# Designing a minibinder against a BON domain-containing protein

The target was a BON domain-containing protein from Pedobacter sp. Leaf194.

Target sequence: MTICNALFGYPFSISNFYMRKINTIKPYSFALIILLLASCNGYDRDKQIKQDLTMKAKEDVNFVGLNFIVRNRNVDIWGNCPTLRAKHNVMKKLNTIHVIKGVTDRIKIAPVNIDTNFSVKQLVDSLLAKHPRCWAQVINKNIFVEGQVKKEQIGELLASIHQKVPNRVLIDKTVIN

Starting binder: SVIALLRMAIAAAERQLKESQEDLAAAEKALKEHADEMTEGEKEYYENAKEHNKRMIEIWQAIIEILEEMLQKELQ

Backbone model:
């Protein structure tokens, strides 16, 4: 559990009371805490964008060949769309998420095959929705989990993937964030 | 130094306040203009976003007030 969750989870009246006792703390320490809180708040915003986009992607076949992450309200999206029309529809759906500041579009126009690994990929992607800088690839019998995940969350994430897809080999290629 | 750090914290807090205001406006706009095209989950997302950002605006405003008071004291 991060400092962000502990502080933002408090009722406002308790937080306001704590803030009013600030005369006894050093400005240097308070400023450092606020910089940390601002960083955590940005991560939570990216998580919300990733969850919304994951929900939209689950309902839209044009996203089948695509992966995406969210960093500082920017979406990096890559993979394959079968036609320019399909890519246009993906970009149009991204534009409905008004809080996105920018999109790095690395989508290629290439064939997309739906196979037995697709259903496994969808399950894993649903588990990754709350990890904005994380994505997965399913190749043969292997699930590769890539990107950045918070140290306190990686164990639970990998356990949940194994529980949902116990017949696949899980390969962790993430870095701790 | 302390003054420089306080100025950095104020700038960061002001950025967060502005982004929360923008996020609130975006949620209100989405609900006003696109509600009849939304799933139940999307509506719940935007309603929750409104309430969350209203709370965040209040919090960041209070933080900025405190940081500005600290800065003025250090500038004396």
């Amino acid at each position: 559990m991060t400092i962000c969750n502990a502080l933002f989870g408090y009722p406002f009246s308790i937080s306001n009371f704590y803030m009013r006792k600030i005369n006894t703390i050093k400005p240097y320490s308070f400023a450092l805490i606020i910089l940390l809180l601002a960083s955590c708040n940005g991560y939570d915003r990216d998580k919300q964008i990733k969850q919304d986009l994951t929900m939209k992607a689950k309902e839209d076949v044009n996203f089948v060949g695509l992966n995406f992450i969210v960093r500082n309200r920017n979406v990096d999206i890559w993979g394959n769309c079968p036609t320019l029309r399909a890519k246009h529809n993906v970009m149009k759906k991204l534009n409905t998420i008004h809080v996105i500041k920018g999109v790095t579009d690395r989508i290629k126009i290439a064939p997309v095959n739906i196979d037995t690994n697709f259903s496994v990929k969808q399950l894993v992607d649903s588990l990754l929705a709350k990890h904005p800088r994380c994505w997965a690839q399913v190749i043969n019998k292997n699930i590769f989990v890539e990107g950045q995940v918070k140290k306190e969350q990686i164990g639970e994430l990998l356990a949940s993937i194994h529980q949902k897809v116990p017949n696949r080999v899980l390969i962790d290629k993430t870095v701790i964030n | 130094s302390v003054i420089a750090l306080l100025r950095m914290a104020i700038a960061a807090a002001e950025r967060q306040l502005k982004e929360s205001q923008e996020d609130l406006a975006a949620a209100e706009k989405a609900l006003k203009e696109h509600a009849d095209e939304m799933t139940e989950g999307e509506k719940e997302y935007y309603e929750n976003a409104k309430e969350h950002n209203k709370r965040m605006i209040e919090i960041w405003q209070a933080i900025i007030e405190i940081l500005e008071e600290m800065l003025q004291k250090e500038l004396q």

All structures and binding effects described here were model predictions, and experiments might show something different.

## The middle of the interface

Round 1 changed binder glutamine 16 to lysine. In helix 1, the glutamine had touched target Ala38 and hydrogen-bonded to Asn41 and Arg45. The mutation came out behind the starting baseline in the prediction. Lys16 touched target Ala38 and Asn41 without those hydrogen bonds, and its positive charge probably suited the nearby Arg45 poorly.

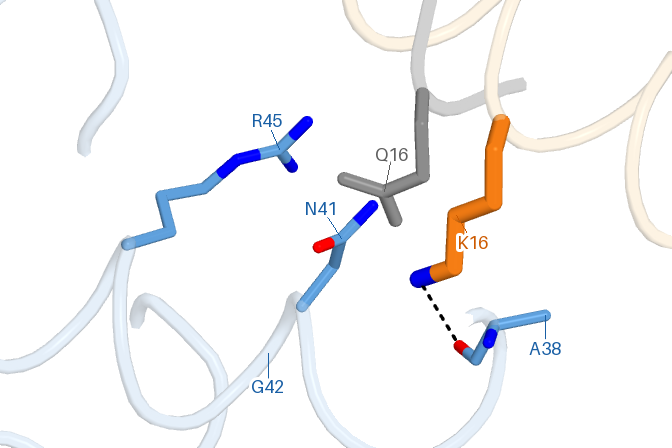
Glutamine 16 to lysine beside target Ala38, Asn41 and Arg45, with the old side chain gray, the new orange and the target blue. Dashes in these pictures mark polar contacts in a single prediction; some don't hold up in repeat predictions, and the text doesn't count them.

Round 2 paired alanine 9 to asparagine with glutamine 16 to glutamate. Binder Ala9 had rested against target Ala31 and Ile34. The predicted loss was large, and the binder could not be placed reliably. A larger, polar residue may have fitted badly on that nonpolar patch, though neither mutation was tested alone.

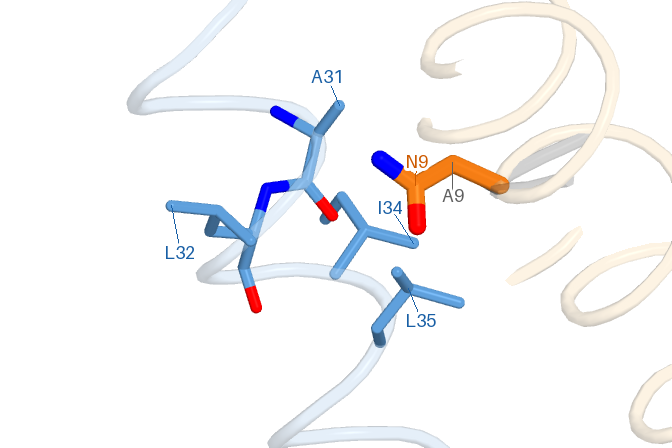
Alanine 9 to asparagine, overlaid on the earlier pose, near target Ala31, Ile34 and Leu35.

Round 3 changed tryptophan 60 to asparagine in helix 2, where the ring had covered target Leu37, Ala38 and Asn41. The variant came out far behind in the prediction. No dependable binding arrangement emerged, probably because a small amide could not replace the broad aromatic surface.

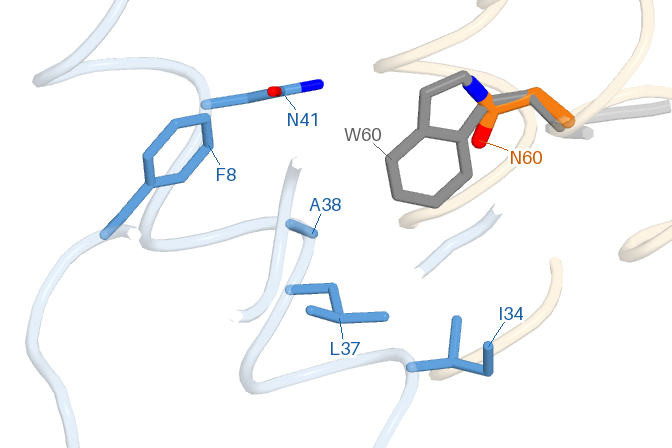
Tryptophan 60 to asparagine, with target Leu37, Ala38 and Asn41.

Round 4 tried glutamate 19 to aspartate, at a helix 1 position salt-bridged to target Arg45, Arg73 and Lys101. The prediction was essentially unchanged, and the baseline stayed. Asp19 kept those bridges, suggesting that charge mattered more than length.

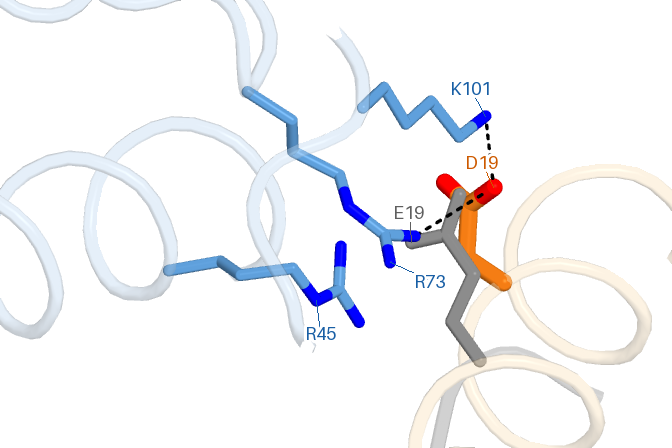
Glutamate 19 to aspartate among target Arg45, Arg73 and Lys101.

Round 5 combined glutamate 19 to alanine with leucine 67 to phenylalanine. The leucine, late in helix 2, had contacted target Phe30 and Ile34. A large predicted loss followed, leaving the binder's position uncertain. The missing charge, crowding by the ring, or both could have been responsible.

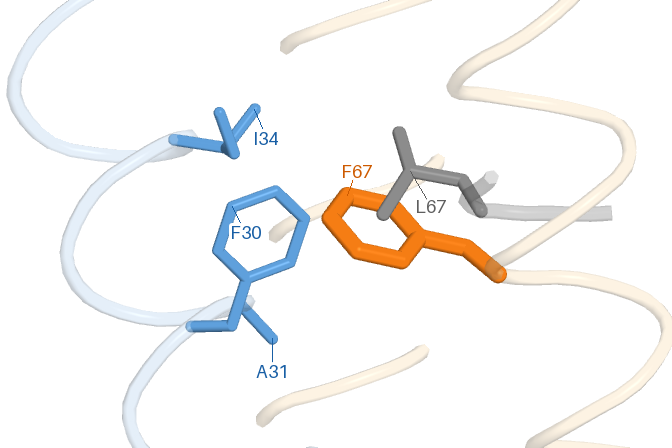
Leucine 67 to phenylalanine near target Phe30 and Ile34.

## Along the second helix

Round 6 changed tyrosine 45 to phenylalanine, tyrosine 46 to lysine, and glutamates 51 and 58 to lysine. Binder Tyr45 had leaned on target Asp52, while its neighbor only grazed target Asp52, Lys56 and Thr96. Neither glutamate had a lasting contact. The variant came out level in the prediction and was not kept. The binder shifted, bringing Phe45 against target Leu94, Asn95 and Ile100 through Val103. These contacts may have offset lost salt bridges to target Lys101 and Arg45.

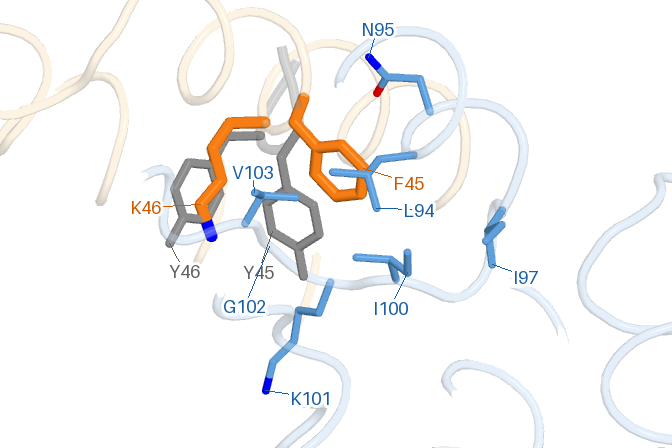
Tyrosine 45 to phenylalanine and tyrosine 46 to lysine near target Asn95 and Lys101, with the old binder overlaid on the new pose.

Round 7 repeated tyrosine 45 to phenylalanine, now with alanine 62 to glutamate at a position lacking steady contact. This brought a predicted gain and became the baseline. The binder again shifted, setting Phe45 against target Ile100 through Val103, while binder Glu62 brushed target Ser15 and Met19. Binder Leu5 and Met8 also reached target Leu35. The added packing may have helped, but neither mutation could be credited alone.

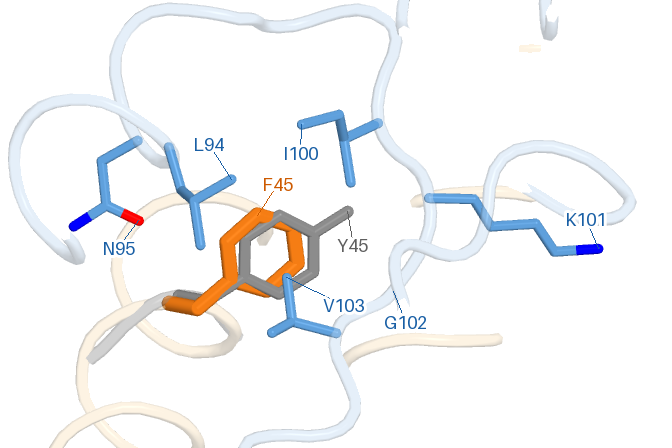
Tyrosine 45 to phenylalanine near target Ile100 through Val103, with the old binder overlaid on the new pose.

Round 8 changed glutamate 58 to methionine, leucine 67 to glutamate, glutamate 69 to tryptophan and methionine 70 to leucine. Binder Leu67 and Met70 had lain on the nonpolar patch around target Phe30, binder Glu69 had skimmed target Ile22, and position 58 had no regular partner. The prediction hardly moved, so the baseline stood. Binder Glu67 and Leu70 preserved the old contacts, and Trp69 engaged target Ile22 as binder Ile66 released it. Glutamate's carbon stem perhaps stood in for leucine.

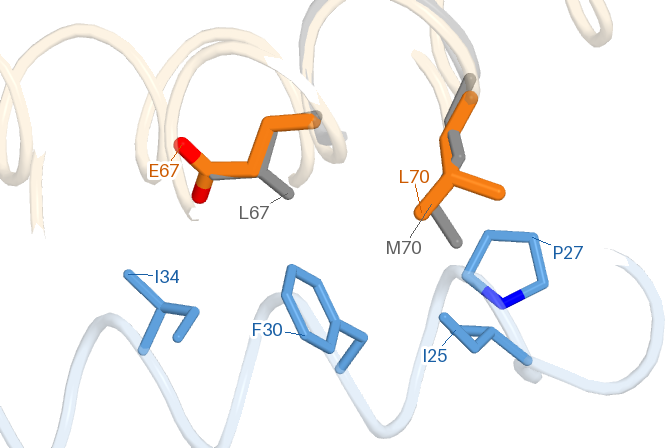
Methionine 70 to leucine and leucine 67 to glutamate near target Pro27, Phe30 and Ile34, with the old binder overlaid on the new pose.

## The target loop around His98

Round 9 changed alanine 30 to aspartate, at a helix 1 position with no persistent contact. It came out ahead in the prediction and was carried forward. Asp30 lay against target His98 and hydrogen-bonded to its backbone and side chain, probably anchoring the binder to this loop. The binder also moved, restoring the bridge from its Asp23 to target Arg45 while giving up the recent packing on Leu35.

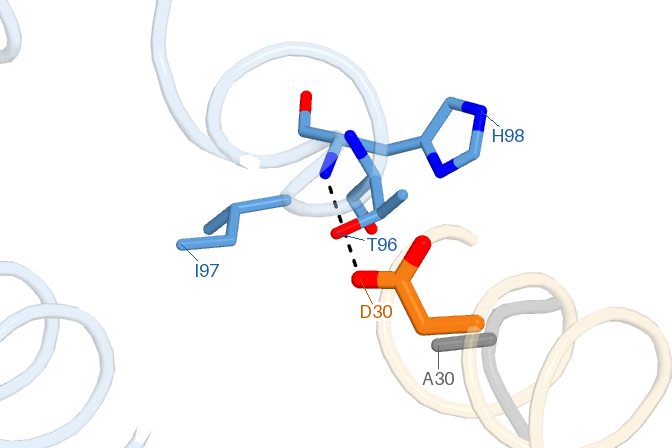
Alanine 30 to aspartate beside target His98, with the old binder overlaid on the new pose.

Round 10 changed alanine 26 to valine, one helical turn away, where the alanine had touched target His98. The result was a large predicted loss. Val26 reached target Val99 as well, but binder Lys29 and Asp30 lost their packing against His98, and the backbone hydrogen bond disappeared. The branched side chain probably held the loop too far away.

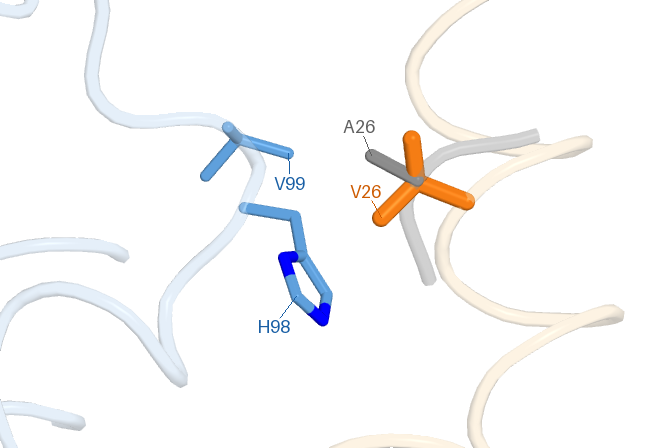
Alanine 26 to valine beside target His98 and Val99.

## Facing the target helices

Round 11 combined phenylalanine 45 to tryptophan with isoleucine 63 to proline. In the baseline's current pose, the phenylalanine had contacted target Gln48, Gln51, Asp52 and Met55, and the isoleucine target Ile34. The pair fell behind in the prediction. Trp45 lost target Gln51, while Pro63 touched target Met19 and Ile34. Proline may have distorted helix 2, although the larger ring could also have contributed.

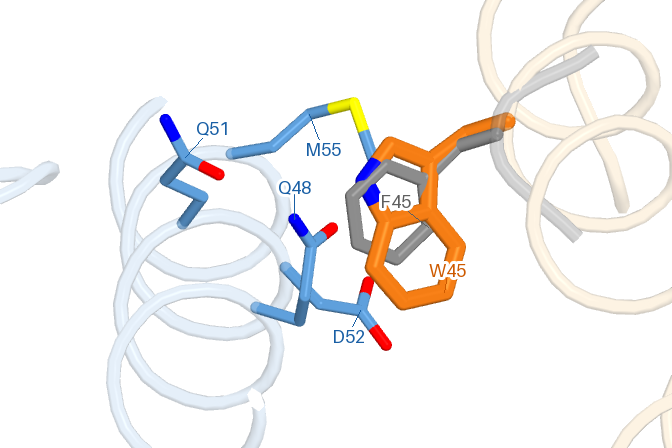
Phenylalanine 45 to tryptophan, with target Gln48, Gln51, Asp52 and Met55.

Round 12 changed valine 2 to threonine, leucine 6 to glutamate, glutamine 16 to glutamate and arginine 55 to lysine. The valine had touched target Tyr28 and the leucine target Pro27. The glutamine had hydrogen-bonded to target Asn41 and Arg45, and the arginine had no steady partner. A predicted gain made this the baseline. Thr2 kept its contact, Glu6 made only glancing ones, and Glu16 retained the bond to target Asn41 while forming a salt bridge with Arg45. That bridge was a plausible but unisolated cause, and the result pointed toward binder Asn9 as the problem in round 2.

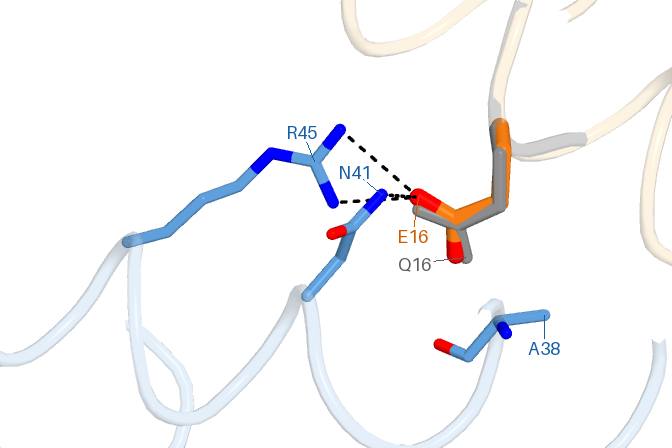
Glutamine 16 to glutamate, with target Ala38, Asn41 and Arg45.

Round 13 changed phenylalanine 45 to arginine, replacing the ring that lay along target Gln48, Gln51, Asp52 and Met55. This came out far behind in the prediction. The new arginine scarcely reached target Asp52, and binder Asp30 lost its bond to the backbone of target His98. An opposite charge apparently could not substitute for aromatic packing.

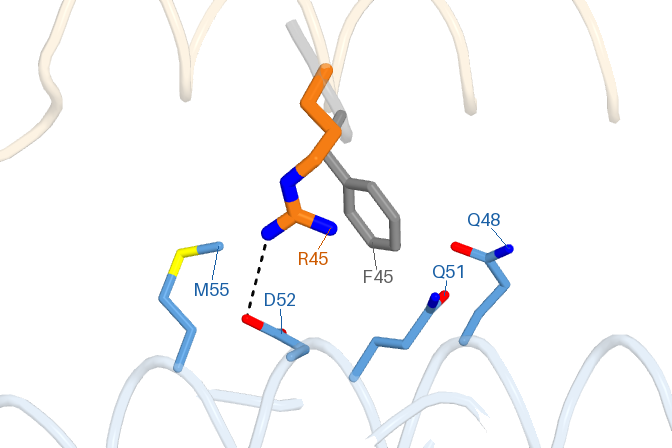
Phenylalanine 45 to arginine near target Gln48, Asp52 and Met55.

Round 14 introduced alanine 9 to proline and alanine 26 to proline. The former alanine had nestled among target Ala31, Ile34 and Leu35, the latter against target His98. The predicted loss was large, with no trustworthy placement of the binder. Proline lacks the backbone hydrogen-bond donor that helices use, so helix 1 was probably disrupted.

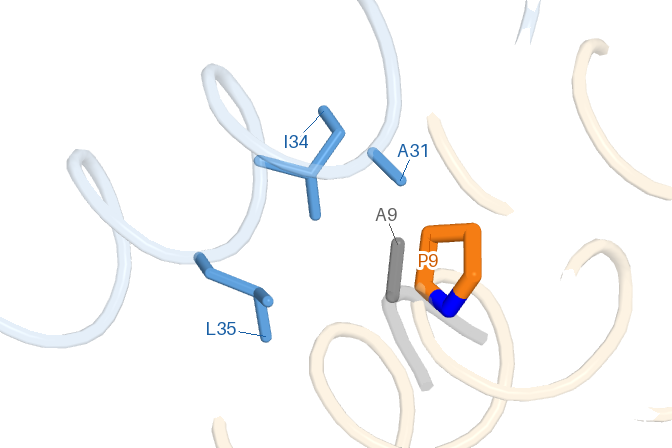
Alanine 9 to proline, with target Ala31, Ile34 and Leu35.

Round 15 changed leucine 5 to phenylalanine, glutamate 16 to phenylalanine, glutamate 22 to glutamine and tyrosine 46 to arginine. The leucine had sat among target Tyr28, Ala31, Leu32 and Leu35. Binder Glu16 had bridged to target Arg45, Glu22 had grazed target Lys101, and Tyr46 had hydrogen-bonded to target Asp52 and Lys56. The prediction put this variant far behind and left its contacts unresolved. Crowding and lost polar bonds were both possible causes.

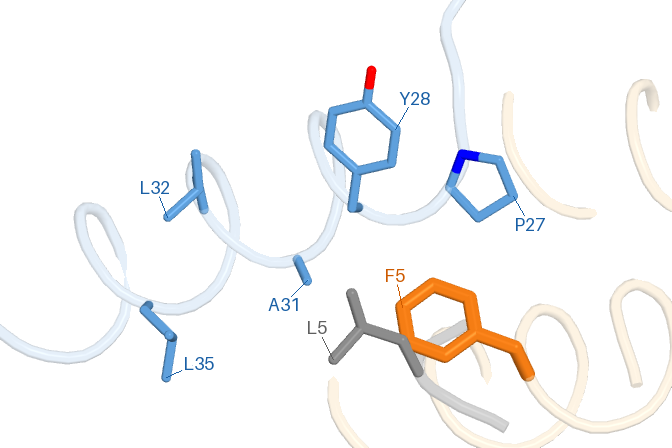
Leucine 5 to phenylalanine among target Tyr28, Ala31, Leu32 and Leu35.

## The whole interface

The best design came from round 12 and included the mutations from rounds 7 and 9. It came out far ahead of the start in the prediction, with a confidently modelled interface.

Final binder: STIALERMAIAAAERELKESQEDLAAAEKDLKEHADEMTEGEKEFYENAKEHNKKMIEIWQEIIEILEEMLQKELQ

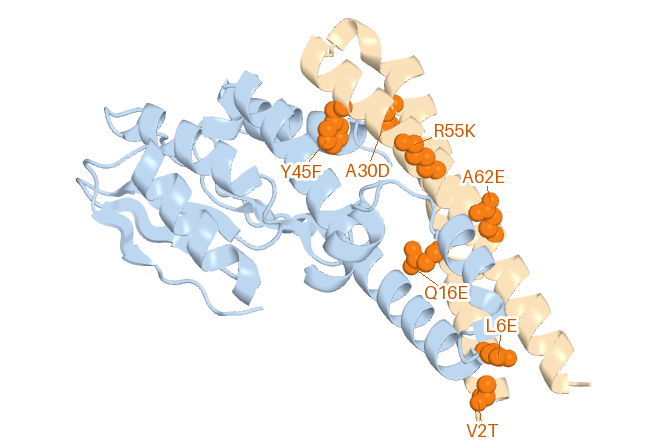
The final complex, with the target pale blue, the binder pale orange and the mutated side chains as orange spheres.

On binder helix 1, the predictions favored acidic residues at 16, 19 and 23, facing the target's Arg45 and Arg73 patch, and aspartate at 30 to hydrogen-bond with target His98. They also favored small alanines at binder positions 9 and 26, with Leu5 retained against the target's nonpolar surface.

On binder helix 2, they favored phenylalanine at 45 and tryptophan at 60. Tyr46 supplied hydrogen bonds, and nonpolar residues at 63, 66, 67 and 70 covered the region around target Phe30 and Ile34, although binder positions 67 and 70 tolerated change.

The clearest things to avoid in the binder were lysine at 16, arginine at 45, extra bulk at 26 and a small polar residue at 60. Prolines within the helices were also disfavored, though they were only tested in combinations.